# An antibody Fv against a Gongylonema pulchrum DUF2887 protein

The target is a DUF2887 domain-containing protein from Gongylonema pulchrum, possibly a single domain of it. Its site is mostly helical and mixes nonpolar and charged side chains beside a proline-rich tail.

Target sequence: MEDLAEKIRKDTQSTTALTAQEKSALQKMEDIGKNSGLTVRQQVDQVKAIFNALSETEQQKIRDFLRSELPPRPSPPPQ

Starting Fv: VH: EVQLVESGGGLVQPGGSLRLSCAASGFHIGRNLMHWVRQAPGKGLEWVASIFPIKSGKSYADSVKGRFTISADTSKNTAYLQMNSLRAEDTAVYYCARGEFVLSIGLYFGLDYWGQGTLVTVSS VL: DIQMTQSPSSLSASVGDRVTITCRASQSIGYDLAWYQQKPGKAPKLLIYSASSLESGVPSRFSGSRSGTDFTLTISSLQPEDFATYYCQQDFDGLLTFGQGTKVEIK

Predicted complex (target, then binder):
Amino acid sequence: MEDLAEKIRKDTQSTTALTAQEKSALQKMEDIGKNSGLTVRQQVDQVKAIFNALSETEQQKIRDFLRSELPPRPSPPPQ
Amino acid sequence: EVQLVESGGGLVQPGGSLRLSCAASGFHIGRNLMHWVRQAPGKGLEWVASIFPIKSGKSYADSVKGRFTISADTSKNTAYLQMNSLRAEDTAVYYCARGEFVLSIGLYFGLDYWGQGTLVTVSS
Amino acid sequence: DIQMTQSPSSLSASVGDRVTITCRASQSIGYDLAWYQQKPGKAPKLLIYSASSLESGVPSRFSGSRSGTDFTLTISSLQPEDFATYYCQQDFDGLLTFGQGTKVEIK
């Protein structure tokens, strides 16, 4: 969690792919995700409230950004 | 390479107990959302329970609340499902699955890796 | 609670056919929907996540789409290995709910 979350935080600050409003929303969502005082359910509910208030275009840009931040997946296991 | 291996299934009487294990390799369970999903013979998939092992976030399906307990031992990289007060309708193949989860965002990327399943039969 | 209604429950098709499977959510779930393929005796396999994103290693003949609360899995040209049961699954509320499944059989 630490390595991926830190990478996403740093790249959110520096990316040119998101507007200031999109970055602000994503940073708030990242802060909720780091709050160890919340249950997983509470984190999901609060993050989704922020995300669902964005336009569909803004949502898609954030999804695309986050997709690019994930490590490459390992090869699928045989059958 | 990511693997999930379930164990602990078997034949048990109604009212009995079993503990299922899900041994994970190729990733750390502490950084992932882990799930139990079951499938009764000839039936569809039914979610049972989930755990996010850091801070012990847990959730359960209504059908198992109060009877089943999900847990994790990060030092053994293993998730568990303690099943008490078993009923005939709990008869199923029990799968362990991993949810890739961007924690800070709460976005769901599906259940990307599944174990082979372990059969639990509750019958007198 | 969120219910996922999948249709049809079964269908028969020939190799090369275009196949469409639908899931309807009982309330808005945004894009928090996944599609899985399951063959007899095997664990499910993730095909589509976030309603329309193709999982790595899944053939491009599979696609997913959303219109409001209606979600669609499409196989553009059915192959022999695609005869299986397909499930949708939501995770909007953290209580993973599966549709009842759609069995795709050879005609």

All structures and outcomes here are computed, and nothing is measured. Binder residues are marked VH or VL, unmarked residues are the target's, and numbering is sequential along each chain. Each variant is compared with the parent sequence, the best design so far.

## CDR-L3 and the surrounding loops

The first variant, VH Lys55 to Arg with VL Asp32 to Leu, ranks lower. Neither it nor the starting Fv is placed reliably on the target, so contacts cannot explain why.

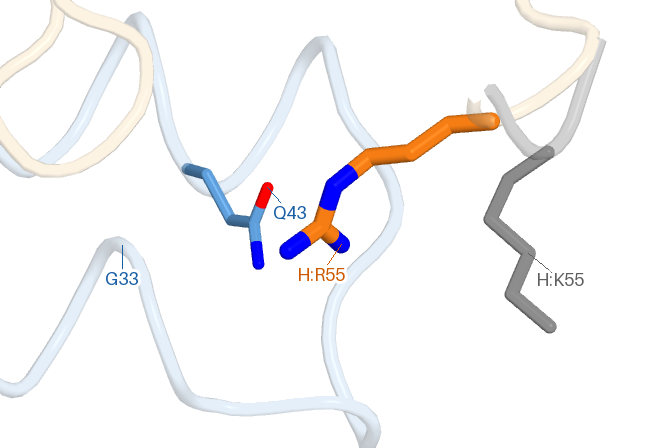
VH Lys55 (gray, overlaid on the new pose) to Arg (orange), with target Gly33 and Gln43 (blue). In every panel, a dashed line is a polar contact in that particular model; the discussion ignores those that don't recur across predictions.

Mutating VL Tyr31 to Leu and VL Phe92 to Ser leaves the ranking about level. The binding mode remains uncertain, and neither mutation is kept.

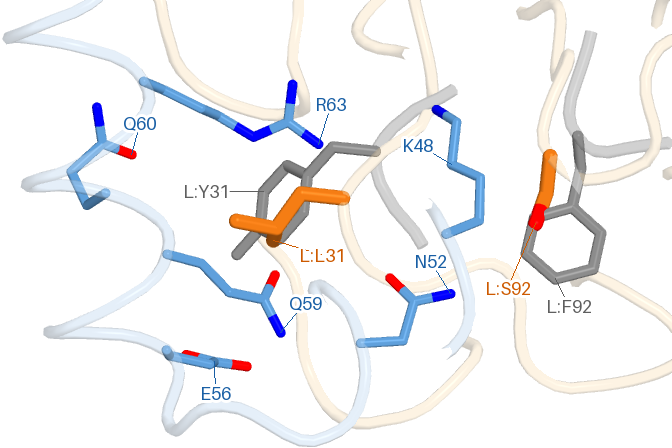
VL Tyr31 to Leu and VL Phe92 to Ser, with Lys48, Asn52, Glu56 and Arg63.

The combination of VH Leu103 to Thr, VH Gly106 to Glu and VL Tyr49 to Arg is predicted to be harmful. There is still no dependable complex to interpret.

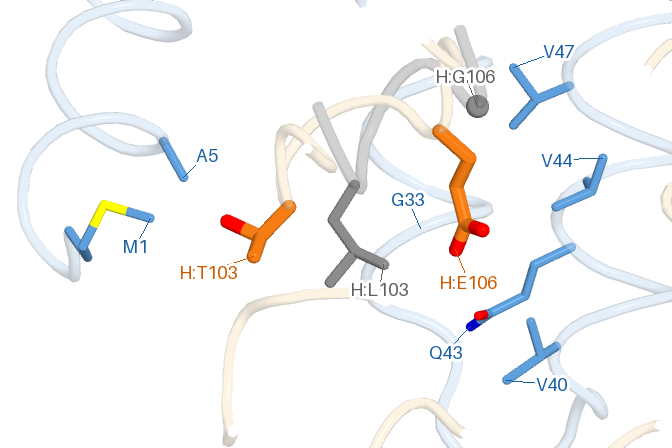
VH Gly106 to Glu and VH Leu103 to Thr, with Met1, Gln43, Val44 and Val47.

With VL Gly94 to Leu alone, the modelled interface improves. The Fv now takes a defined position, with this CDR-L3 leucine against Val40 and Val44. These valines lie a helical turn apart and probably offer a nonpolar patch that glycine has no side chain to cover. This variant becomes the parent sequence.

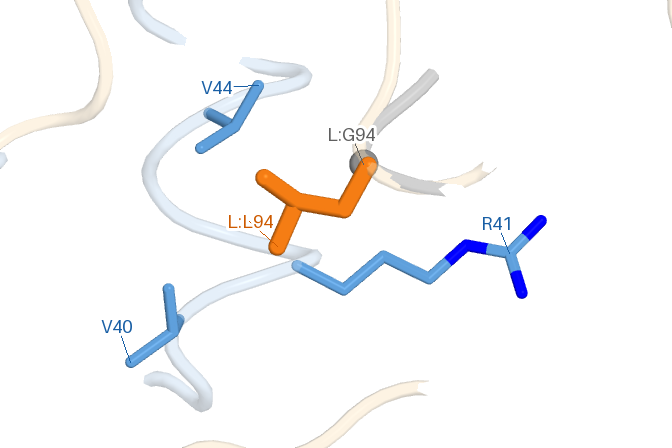
VL Gly94 to Leu, with Val40, Arg41 and Val44.

## The charged edge at Arg73

Changing VH Asp112 to Val and VL Ser52 to His is predicted to be harmless, but brings no gain and is not kept. The valine still touches Arg73 without the aspartate's salt bridge, and VH contacts with Met1 and Gly33 disappear. In possible compensation, the histidine makes a new hydrogen bond to Gln60 and VL Glu55 pairs with Arg67.

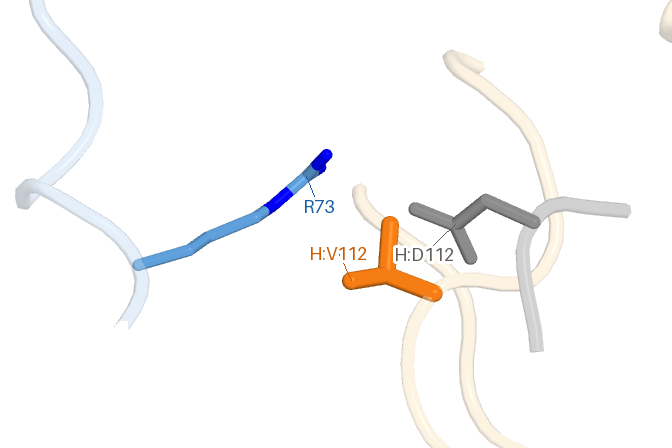
VH Asp112 to Val, with Arg73.

VL Glu55 to Arg with VL Phe92 to Leu ranks lower, and the Fv's placement becomes uncertain again. In the parent sequence the glutamate forms a salt bridge with Arg73, while the phenylalanine only grazes Val44, Lys48 and Asn52. Repulsion between arginines is a plausible cause, though the charge reversal is not tested alone.

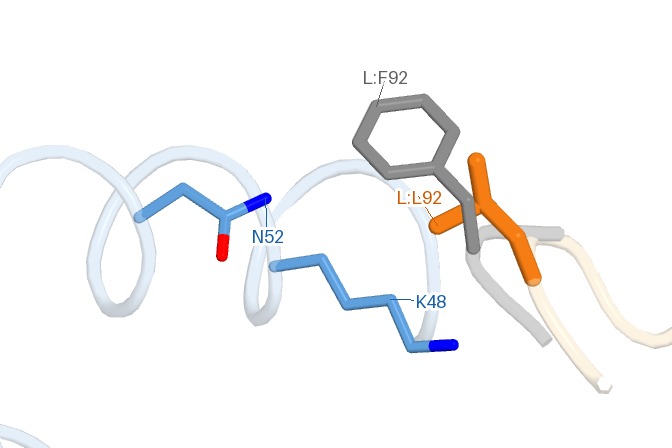
VL Phe92 to Leu, with Lys48 and Asn52.

## The helical face under CDR-H3

When VH Gly57 and VH Gly106 both become Phe, the modelled interface improves greatly, and both mutations are kept. Each glycine makes only glancing contact. In CDR-H2, VH Phe57 now rests on Val40. In CDR-H3, VH Phe106 covers Gln43, Val44 and Val47, and its backbone hydrogen-bonds to Lys48. Burying more of this helix seems to outweigh lost contacts, including those of VH Lys55 with Val40 and Gln43, but neither ring can be credited separately.

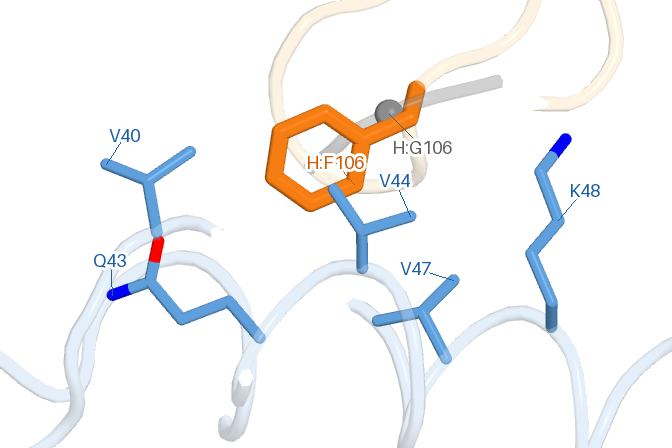
VH Gly106 to Phe, with Gln43, Val44, Val47 and Lys48.

VH Ile54 to Ser plus VL Tyr31 to Leu makes little difference, so the parent sequence stands. The serine gives up contact with Met1. The leucine loses the tyrosine's hydrogen bond to Glu56 but lies against Glu56, Gln60 and Arg63. Packing gained elsewhere may balance the losses.

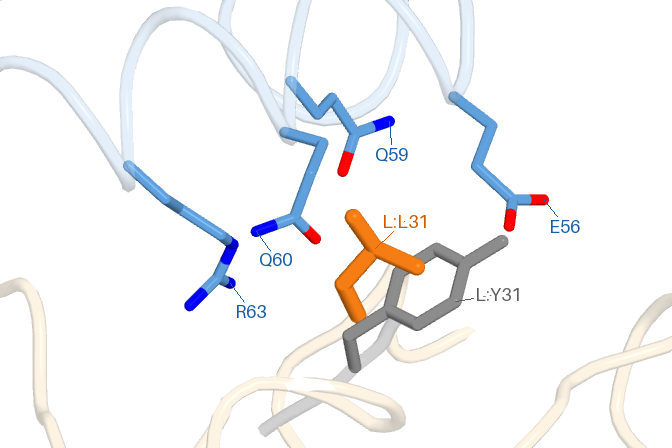
VL Tyr31 to Leu, with Glu56, Gln60 and Arg63.

A variant carrying VH Leu107 to Ile, VH Tyr108 to Thr and VL Tyr31 to Gly ranks higher and is carried forward. Where the leucine lies against Arg63, the isoleucine reaches Met29, Phe51 and Leu66, a hydrophobic cluster that probably suits an aliphatic side chain better. VH Thr108 brushes Arg63 in place of a tyrosine with no lasting contact, and VL Gly31 gives up the hydrogen bond to Glu56. Removing the rings may also help the loops settle.

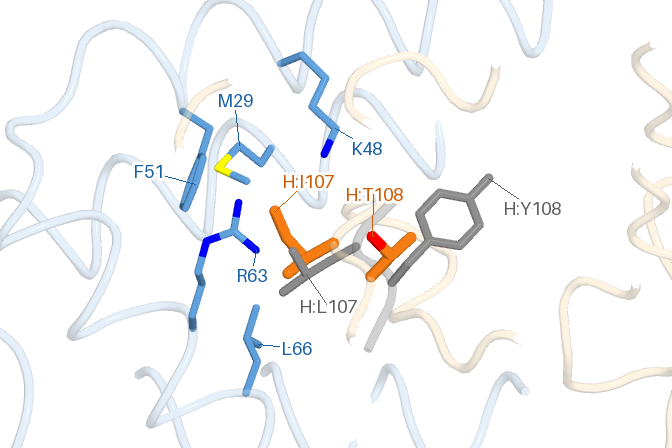
VH Leu107 to Ile and VH Tyr108 to Thr, with Met29, Phe51, Arg63 and Leu66.

The modelled interface deteriorates with VH Arg31 to Ile and VH Phe109 to Leu. VH residue 31 touches Met1 either way. The phenylalanine spans Leu66, Arg67 and Leu70, whereas the leucine retains only Leu70 and the backbone hydrogen bond to Arg73. VH Ile107 also leaves Met29, suggesting that the broad ring helps seat the loop.

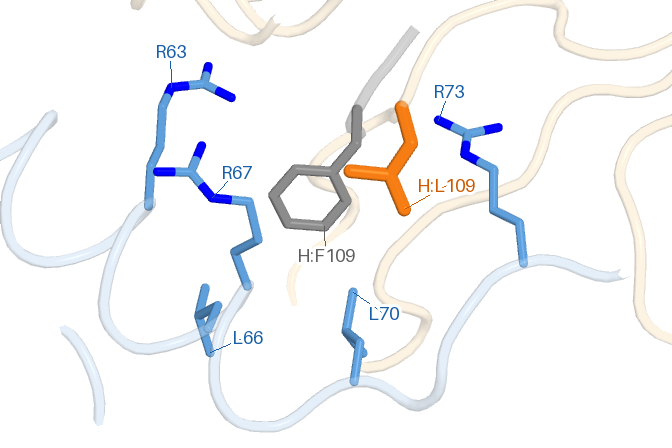
VH Phe109 to Leu, with Leu66, Arg67, Leu70 and Arg73.

Together, VH Val102 to Thr, VL Gly31 to Asn and VL Ser50 to Leu are predicted to be very harmful. The valine sits against Leu66 and Leu70, while the similarly shaped but polar threonine only skims Ile8 and Leu70. VL Leu50 cannot make the serine's hydrogen bond to Arg63, and VH Glu100 loses its salt bridge to Arg67. New hydrogen bonds, including one from VL Asn31 to Gln59, apparently fail to compensate.

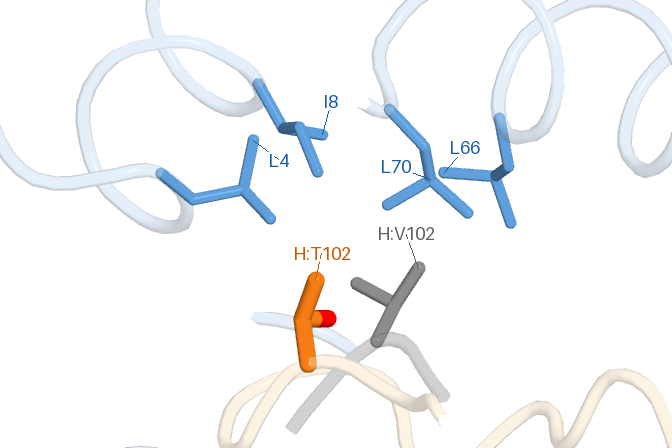
VH Val102 to Thr, with Ile8, Leu66 and Leu70.

Pairing VH Ile105 to Thr with VL Asp93 to Thr is predicted to be helpful, and both join the parent sequence. VH Thr105 keeps Met29 and Leu66 but leaves Glu30, while the backbone of VL residue 93 bonds to Arg41 as before. With no contact gained and some lost, the structure offers no clear explanation.

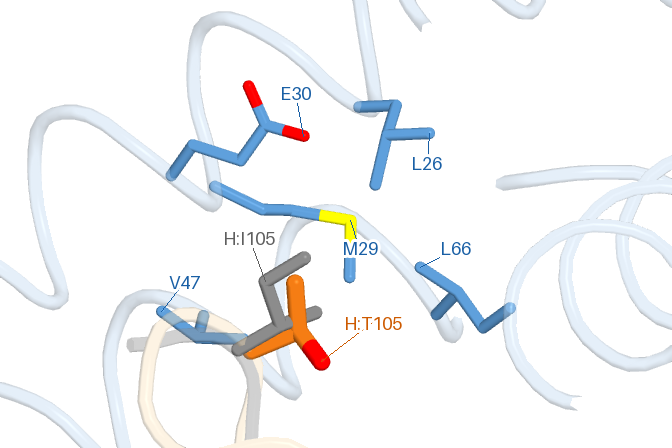
VH Ile105 to Thr, with Met29, Glu30 and Leu66.

## The rim and the Arg67 region

VH Thr108 to Gln with VL Phe92 to Tyr ranks lower. The glutamine loses a faint contact with Arg63. The tyrosine hydrogen-bonds to Asn52, but the phenylalanine's packing there and its backbone bond to Lys48 are gone. VL Ser28 also loses its bond to Asn52, so the added hydroxyl may merely displace an existing partner.

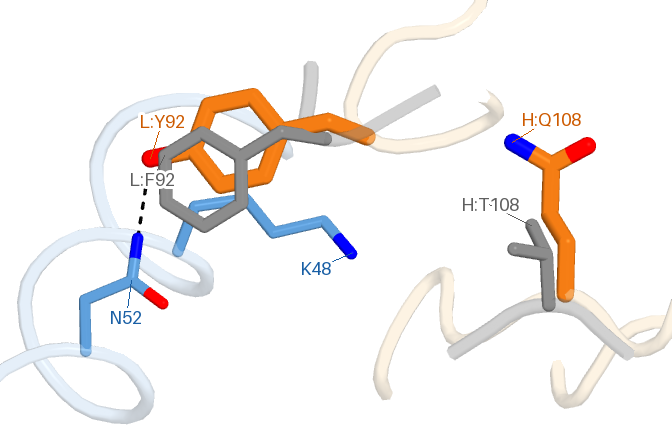
VL Phe92 to Tyr and VH Thr108 to Gln, with Lys48 and Asn52.

VH Leu103 to Ser with VH Tyr113 to His ranks higher and becomes the parent sequence. Neither new residue touches the target consistently, so the leucine's contact with Met1 and the tyrosine's bond to the Pro74 backbone vanish. The benefit may be indirect: VH Lys55 gains hydrogen bonds to Gln43 and the Gly33 backbone, and VL Ser56 to the Arg73 backbone.

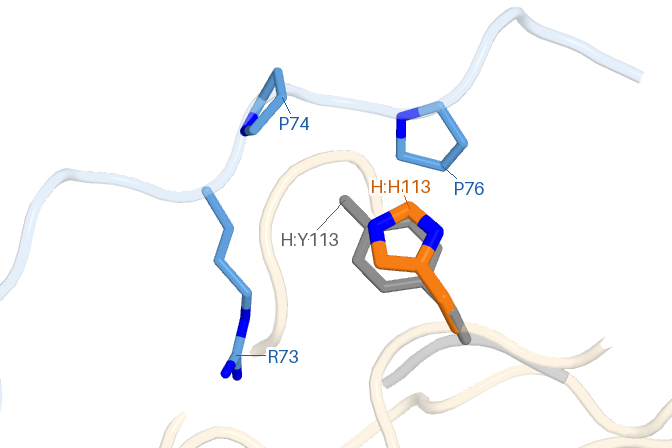
VH Tyr113 to His, with Arg73, Pro74 and Pro76.

With VH Phe109 to Glu, VL Ser28 to Arg and VL Tyr49 to Asn, the modelled interface deteriorates sharply. The glutamate forms salt bridges with Arg67 and Arg73, the asparagine bonds to Arg67, and the arginine bonds to Asn52 and Leu54. However, the phenylalanine's cover of Leu66, Arg67 and Leu70 is lost, as is the framework tyrosine's packing against Arg67. VH Glu100 also parts from Arg67, suggesting competition between the acids.

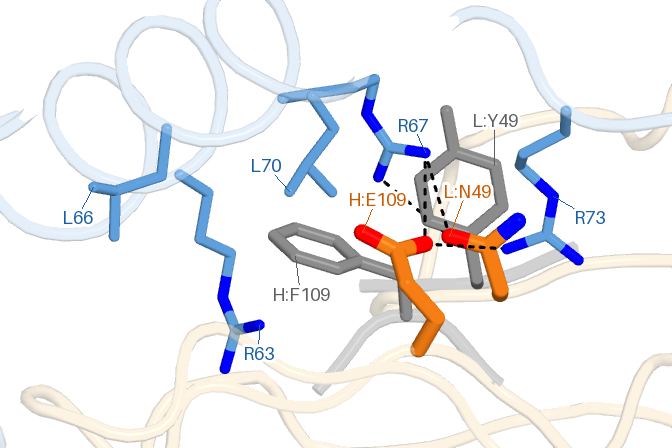
VH Phe109 to Glu and VL Tyr49 to Asn, with Leu66, Arg67, Leu70 and Arg73.

Combining VH Ser104 to Tyr with VH Phe109 to Asp ranks far lower. The tyrosine lies against Ala5, Glu30, Gly33 and Lys34, far more contact than the serine makes. The aspartate pairs with Arg73 but abandons the ring's packing, and VH Glu100 loses its salt bridges to Arg67 and Arg73. An acid at VH position 109 again seems a poor trade for the ring.

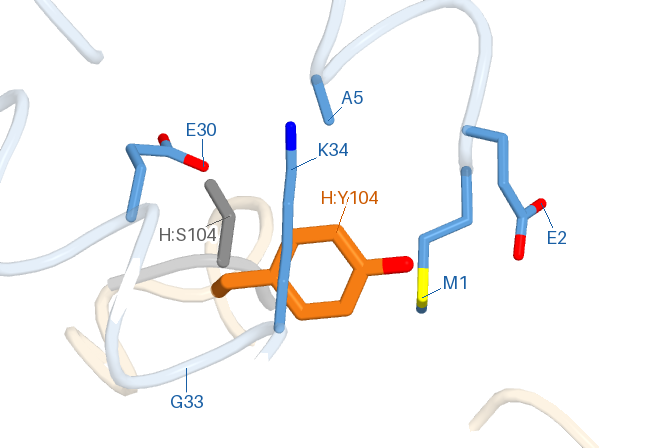
VH Ser104 to Tyr, with Ala5, Glu30, Gly33 and Lys34.

## The whole interface

The best design is the variant that adds VH Ser103 and VH His113. It inherits Phe57, Thr105, Phe106, Ile107 and Thr108 in VH, and Gly31, Thr93 and Leu94 in VL. It ranks far higher than the starting Fv, with a confidently predicted interface.

Final Fv: VH: EVQLVESGGGLVQPGGSLRLSCAASGFHIGRNLMHWVRQAPGKGLEWVASIFPIKSFKSYADSVKGRFTISADTSKNTAYLQMNSLRAEDTAVYYCARGEFVSSTFITFGLDHWGQGTLVTVSS VL: DIQMTQSPSSLSASVGDRVTITCRASQSIGGDLAWYQQKPGKAPKLLIYSASSLESGVPSRFSGSRSGTDFTLTISSLQPEDFATYYCQQDFTLLLTFGQGTKVEIK

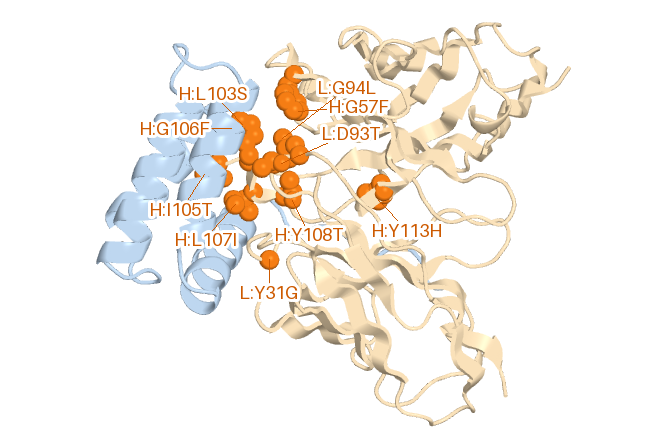
The final complex, with the target pale blue, the binder pale orange and mutated side chains as orange spheres.

The predictions favor nonpolar cover of the target's helices. Bulky side chains at VH 57, VH 106 and VL 94 suit the stretch from Val40 to Val47. Aliphatic residues at VH 102 and VH 107, with an aromatic ring at VH 109, suit the surface formed by Met29, Phe51, Leu66 and Leu70.

Around this core, the favored design meets basic residues with polar partners: VH Glu100 with Arg67 and Arg73, VL Glu55 with Arg73, VL Asp32 with Lys48 and Arg63, and VL Ser50 with Arg63.

Although the evidence comes from combined mutations, the predictions argue against shrinking or charging VH Phe109, making VH Val102 polar, or reversing the charge of VL Glu55. Extra salt bridges and hydrogen bonds are not expected to repay the loss of core packing.